# Design review: a nanobody against a Bacillales CdiI immunity protein

## The starting design and how it sat

The target was a CdiI immunity protein domain-containing protein from Bacillales, possibly a single domain of it, and the binder was a 124-residue nanobody. All structures and binding effects here were computed, and none was measured.

Target sequence: MEKYKCTVERTDSFIIEFDESVMNEEFLEGFRASFYDVYDLEELSEHISQYIARFGVEYIEGLGCPLIDGKKPYFVEERFINPAINVKRVIEDEIETYANQIR

Starting design: QVQLVESGGGMVQPGGSLRLSCAASGFNFRASNMAWVRRAPGKGPEWVSTIWWKGSYNYYADSVKGRFTISRDNAKNTLYLQMNSLKPEDTALYYCAREATLSGYGGDAGYAYWGQGTQVTVSS

The predicted pose of the binder on its target:
């Protein structure tokens, strides 16, 4: 019996844009009180990016569904959209795969 | 247990105003998006307005835009609907509802709970 440990590395890259007149410190304080421990827009962008990488473009708890490339996703009703967040995907070949024989 | 109790309905003439209230308990109100839904005689439910847990995100059905204002007071766990320039077609039983927080907000229960409703009647 031959066994191989296979590893796939995927890199996802996003540009996250915020309207900081809305996504401000008051918003972040309320968000921390009820949802996740996020202290600035950089941390929020990391949270959003991880969410999207894991689950795709969906409703994000406490944030709603962001705009994608400046547009509401056609299948999402407007009342679920957070127009203060925009997500752009950076398209690159970011998949690497490794295999190592094991005993 | 989750409870939603609407109040403030009544009888008014066209052009009049009413302010509805909804007292909420049994859930984390400050983390919940809330909605008003109405049911006119012989009709199914019609979405009226939604307010997010962050009260600056307010949404309205086209039929009420510019006339109705949704608001909330998180300290009092209370949802409000200010209704101005009322029309006979606004006559309905008005319900307060908690919007479901979803992975898959296209799931079966778009609204987890409803109150008993408060009647609004607009007639000359």

Numbering runs sequentially along each chain and follows no antibody scheme. The nanobody sat mainly on its CDR2 loop. Its W52 and Y57 met the target around N82, while its W53 and K54 faced the helix carrying target F27. Target R79 lay against binder W47, T50 and Y59 and formed a salt bridge with E99 of CDR3. The target's own Y59 was contacted by CDR1 and CDR3.

Each variant was made from the template, meaning the best design so far, and compared with it.

## CDR2 and CDR3 around target R79 to N82

In the W52I/Y105W variant, predicted binding was weaker than in the template. Binder W52 had rested against target L63, G64, F80, I81 and N82 and hydrogen-bonded to the R79 backbone, while binder Y105 had touched target Y59, V76 and F80. Isoleucine lacks the indole's broad face and NH donor, a plausible cost, but the variant had no reliable pose and neither change was isolated.

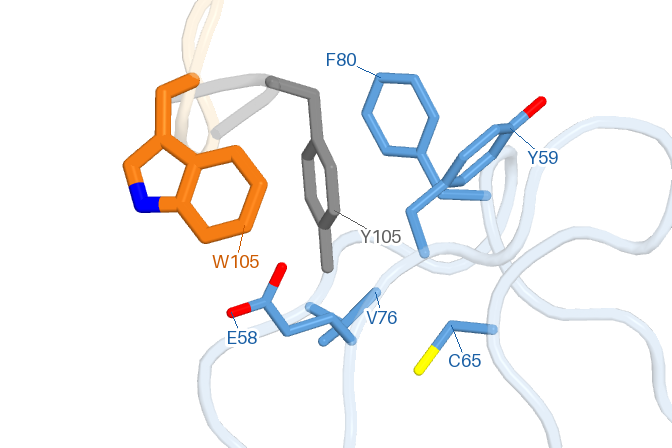
Y105W is laid onto the template's pose near target Y59, V76 and F80, with the old side chain gray, the new one orange and target residues blue. The close-ups each come from a single predicted structure, whose polar contacts are dashed; the text follows the consensus of the predictions, so the two can differ.

Variant W52G/K54F was predicted to lower affinity. Glycine removed the side chain at 52 altogether, and phenylalanine replaced a CDR2 lysine that had leaned on target F27. The complex could not be placed with confidence, so blaming the missing tryptophan was only an inference.

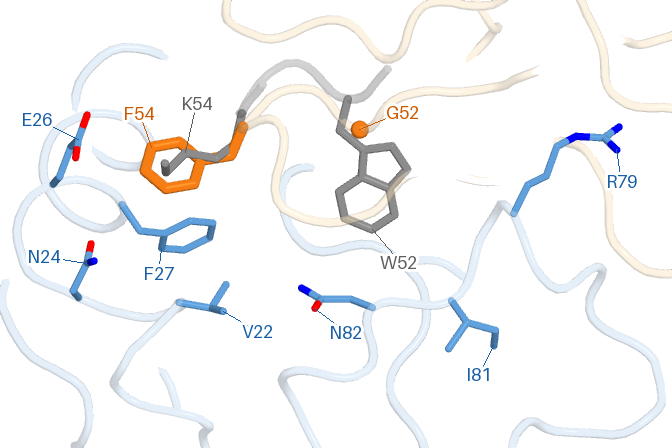
W52G and K54F are shown with target V22, F27, R79, I81 and N82.

Relative to the template, Y57R/Y105G weakened the modelled association. Binder Y57 had lain against target V22 and N82, hydrogen-bonding to the latter. Arginine put a flexible, charged chain in place of that ring, and glycine removed the CDR3 ring beside target F80. The new contacts were unresolved.

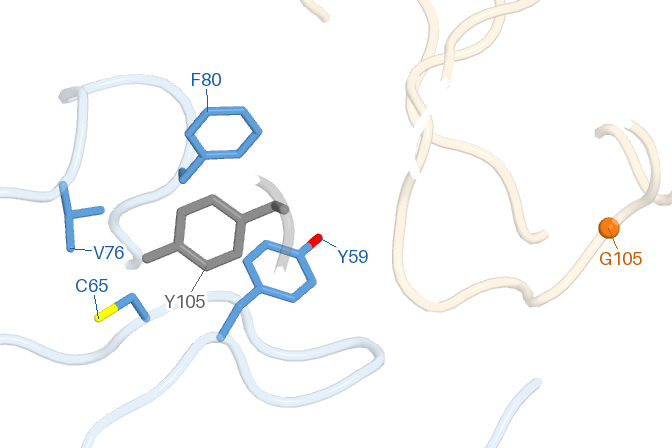
Y105G is overlaid on the template's pose beside target Y59, C65, V76 and F80.

With W52L/Y105I, computed affinity worsened. Both aromatic residues flanking target F80 became branched aliphatic ones, and no dependable pose emerged. Leucine cannot hydrogen-bond to the target R79 backbone, so hydrophobicity alone may have been too little at position 52.

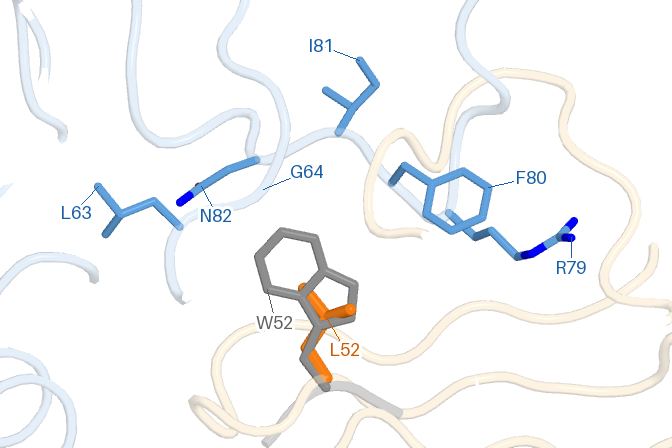
W52L is laid onto the template's pose among target L63, G64 and R79 to N82.

Against the template, Y57S/E99Y lost on predicted affinity. Binder E99 had paired with target R79 and touched F80, and tyrosine could not supply its negative charge. Serine at 57 kept a hydroxyl but lacked the ring that had carried it to target N82. With the pose uncertain, either loss could have been responsible.

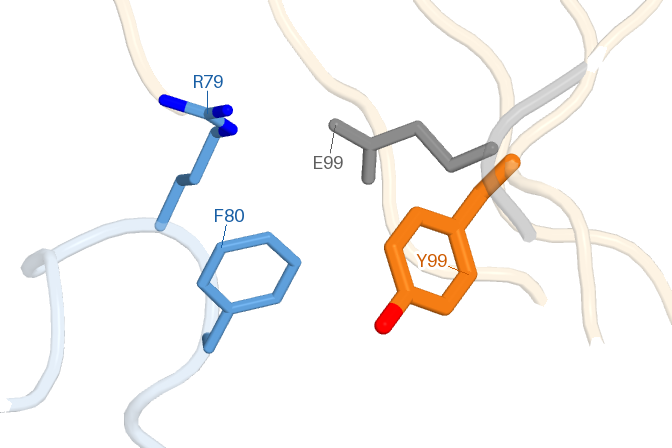
E99Y is overlaid on the template's pose next to target R79 and F80.

## The aromatic helix and the neighbouring target loops

In the N33D/Y57F variant, the interaction was expected to be weaker than in the template. N33 of CDR1 had hydrogen-bonded to target Y59, and binder Y57 to target N82. Aspartate introduced a charge and phenylalanine dropped a hydroxyl, so both bonds may have suffered despite the similar shapes. No trustworthy pose was available to check this.

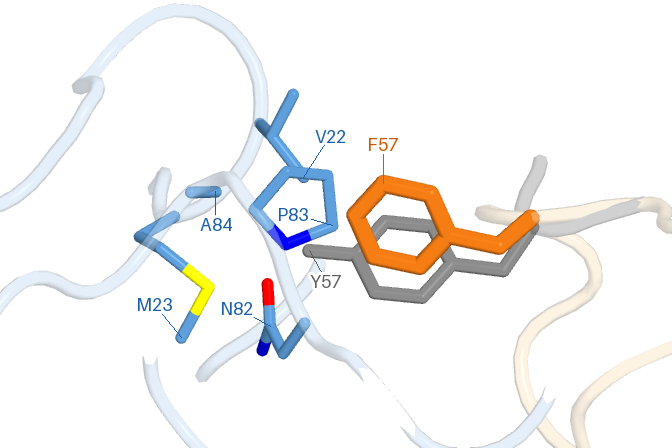
Y57F is shown with target V22, M23, N82, P83 and A84.

Variant A31F/A109S was computed to be affinity-lowering. A31 of CDR1 had sat against target F35, whereas A109 of CDR3 had made no lasting contact. A phenyl ring may have been too bulky so close to the helix, although the variant's placement was too doubtful to show a clash.

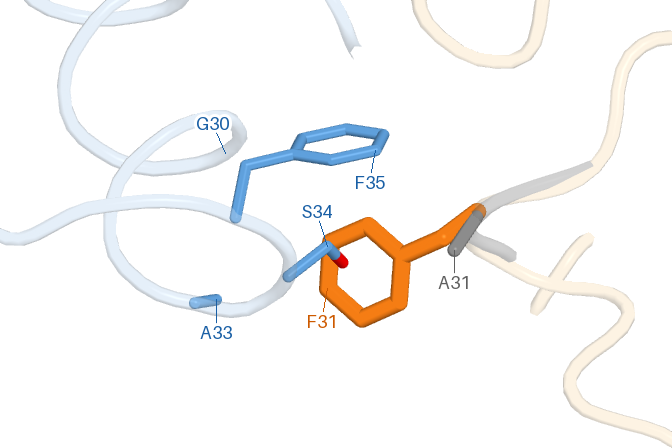
A31F is laid onto the template's pose against target G30, A33, S34 and F35.

Compared with the template, W53Y/Y111H weakened the predicted association. Binder W53 had nestled among target F27, G30, F31, F35 and G62 and hydrogen-bonded to the G62 backbone, while Y111 of CDR3 had only grazed target R79. Tyrosine probably matched neither the indole's surface nor its donor position, but the new contacts could not be established.

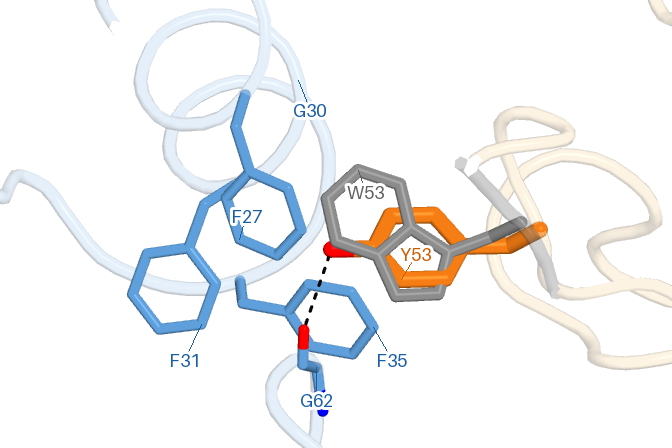
W53Y is shown among target F27, G30, F31, F35 and G62.

For A31F/Y57R, expected affinity fell. This pairing added bulk beside target F35 and removed the ring lying on target V22 and N82, leaving no convincing pose. Both changes had already appeared in weaker variants, but their separate costs remained unknown.

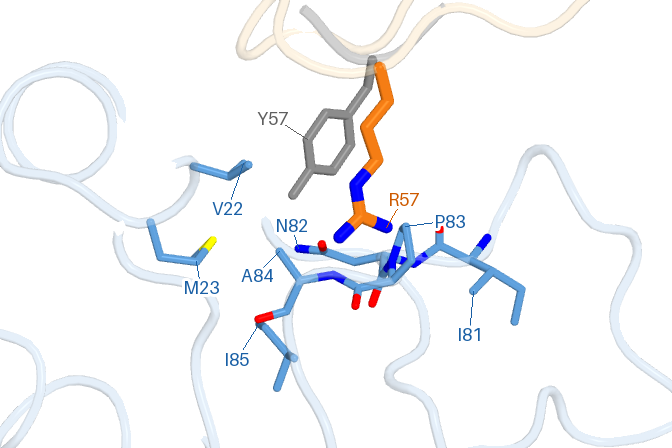
Y57R is overlaid on the template's pose near target V22, M23, N82 and P83.

The N33S/L102I variant lost to the template on computed affinity. Serine is shorter than asparagine and may have failed to reach target Y59. L102 of CDR3 had no consistent target contact, and the variant no settled pose, so contacts said nothing about the isoleucine.

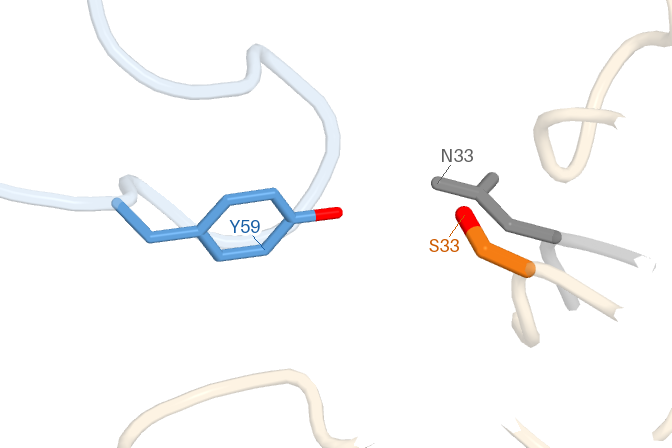
N33S is shown beside target Y59.

## The CDR2 aromatics and CDR3 position 102

In the W52Y/Y59W variant, modelled binding was weaker than in the template. Binder Y59 had lain along target E78 and R79 and hydrogen-bonded to the I81 backbone, close to the bond from binder W52 to target R79. Both positions stayed aromatic, yet the complex could not be positioned reliably. Bonds to backbone need precise geometry, which the exchanged rings may have missed.

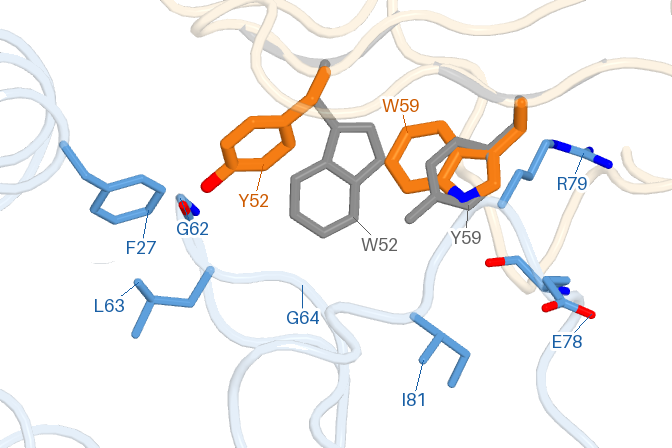
W52Y and Y59W are laid onto the template's pose near target L63, G64, E78, R79 and I81.

Variant Y57R/L102G was predicted to reduce affinity. Glycine trimmed a CDR3 side chain with no regular partner on the target, while arginine again displaced the tyrosine at target N82. The pose was unresolved, but Y57R had now fared worse alongside several different changes, suggesting that arginine suited this site poorly.

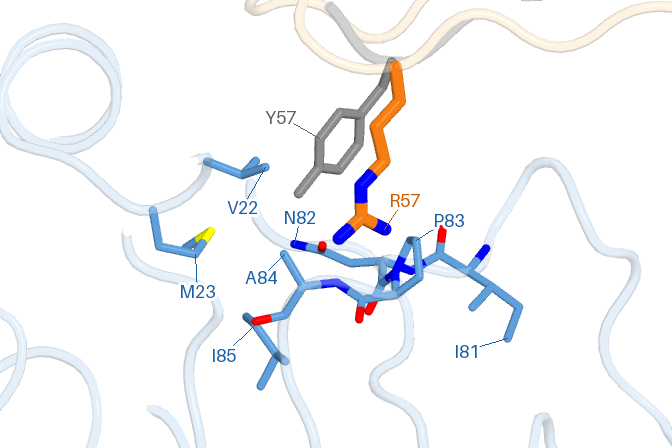
Y57R is superimposed on the template's pose with target V22, M23 and I81 to I85.

With W52A/L102G, computed affinity declined, and the starting design remained the template. A methyl group could hardly cover the target surface from L63 to N82 that the indole had occupied. No firm pose supported this reading, but it agreed with every other replacement of W52.

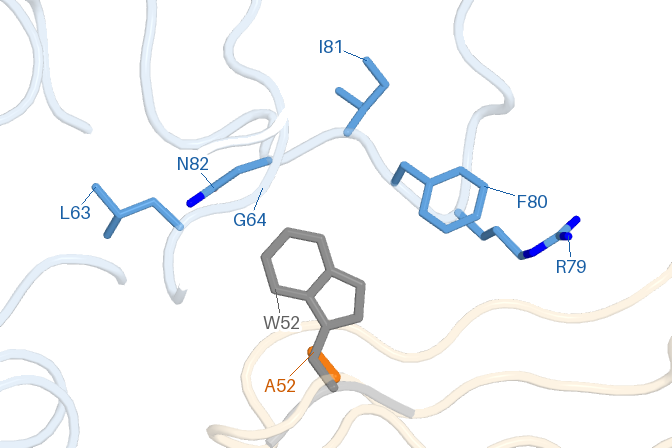
W52A is laid onto the template's pose among target L63, G64 and R79 to N82.

## CDR3 and the tip of CDR2

Against the template, L102G/Y105G won on predicted affinity by a wide margin, and both changes were carried forward. Position 105 gave up its contacts with target Y59, V76 and F80, G102 just brushed target Y59, and binder Y57 gained contact with target P83. These contacts did not readily explain so large a gain. The glycines may have relieved crowding or strain in CDR3 and let CDR2 seat better. Each had appeared in weaker variants, but always with a change at 52 or 57, and neither was tested alone.

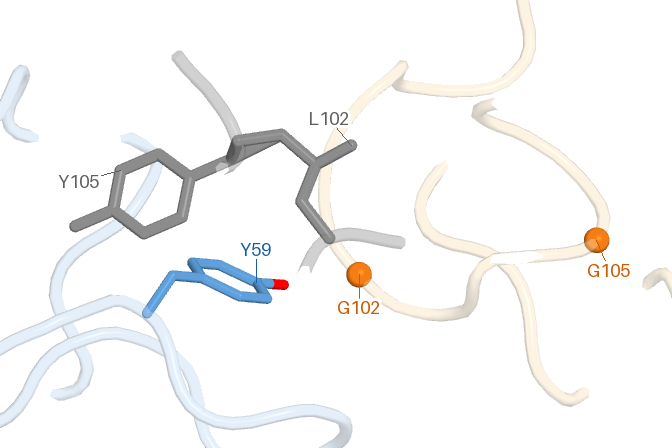
L102G and Y105G are shown near target Y59, with the old binder laid onto the new pose.

In the S56R/E99R variant, predicted binding was far weaker than in the new template. S56 of CDR2 had held no stable contact, but binder E99 had formed the salt bridge to target R79. Reversing its charge probably turned attraction into repulsion, consistent with the earlier loss involving E99Y. No credible pose remained, and S56R may also have contributed.

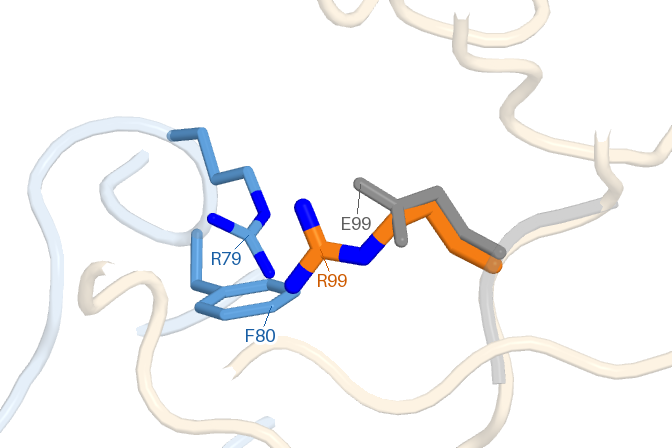
E99R is overlaid on the template's pose beside target R79 and F80.

Variant K54F/T101G was predicted to enhance affinity greatly and became the template. Where binder K54 had touched target F27, F54 lay against both V22 and F27, a hydrophobic patch that plausibly preferred a ring to a charged chain. Binder T101 had rested on target Y59, which G101 only skimmed, and binder N28 gained a hydrogen bond to target S34. The gain belonged to the pair. The earlier loss involving K54F probably reflected the accompanying W52G, though CDR3 had also differed.

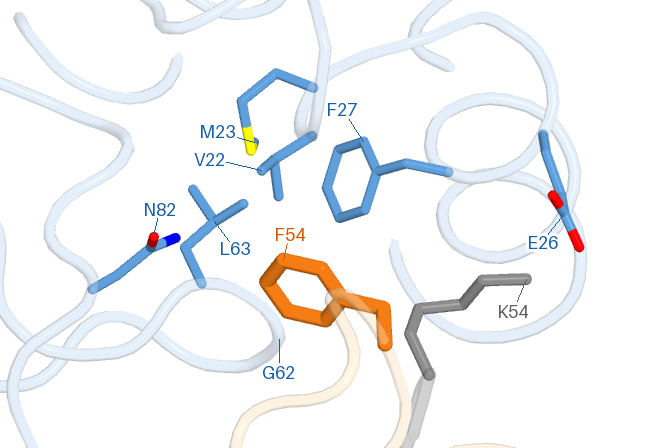
K54F is shown with target V22, M23, E26, F27 and L63.

## The whole interface

The best design overall was K54F/T101G/L102G/Y105G, predicted to bind far better than the start. Its modelled interface was of moderate confidence and also included a hydrogen bond from the backbone of binder G104 to target Y51.

Final design: QVQLVESGGGMVQPGGSLRLSCAASGFNFRASNMAWVRRAPGKGPEWVSTIWWFGSYNYYADSVKGRFTISRDNAKNTLYLQMNSLKPEDTALYYCAREAGGSGGGGDAGYAYWGQGTQVTVSS

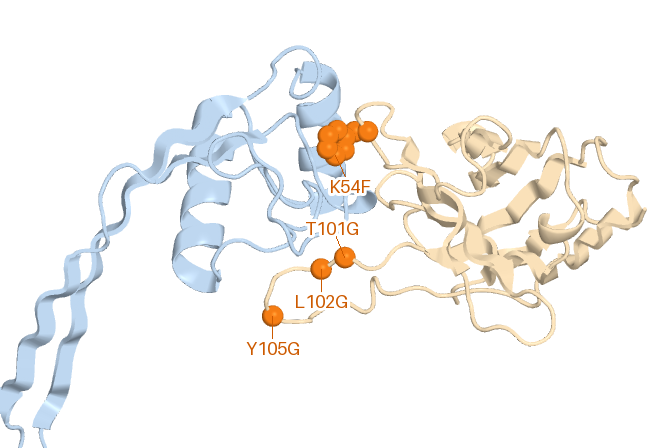
The final complex is shown with the target pale blue, the binder pale orange and side chains that differ from the start as orange spheres.

The predictions favored an aromatic CDR2 as the core of the interface. That meant tryptophans at binder 52 and 53 for broad packing and bonds to the target backbone, tyrosines at 57 and 59 to bond with target N82 and I81, and phenylalanine at 54 over target V22 and F27. They also favored keeping binder E99 opposite target R79, a small A31 beside target F35, and N33 within reach of target Y59. In CDR3 they preferred glycines at 101, 102 and 105, even at the price of existing contacts.

The changes to avoid were replacements of binder W52, W53, Y57, Y59 or N33, even conservative ones, along with bulk at 31 and loss of the negative charge at 99. Because every variant carried two changes, these preferences were inferred, most firmly at 52 and 57.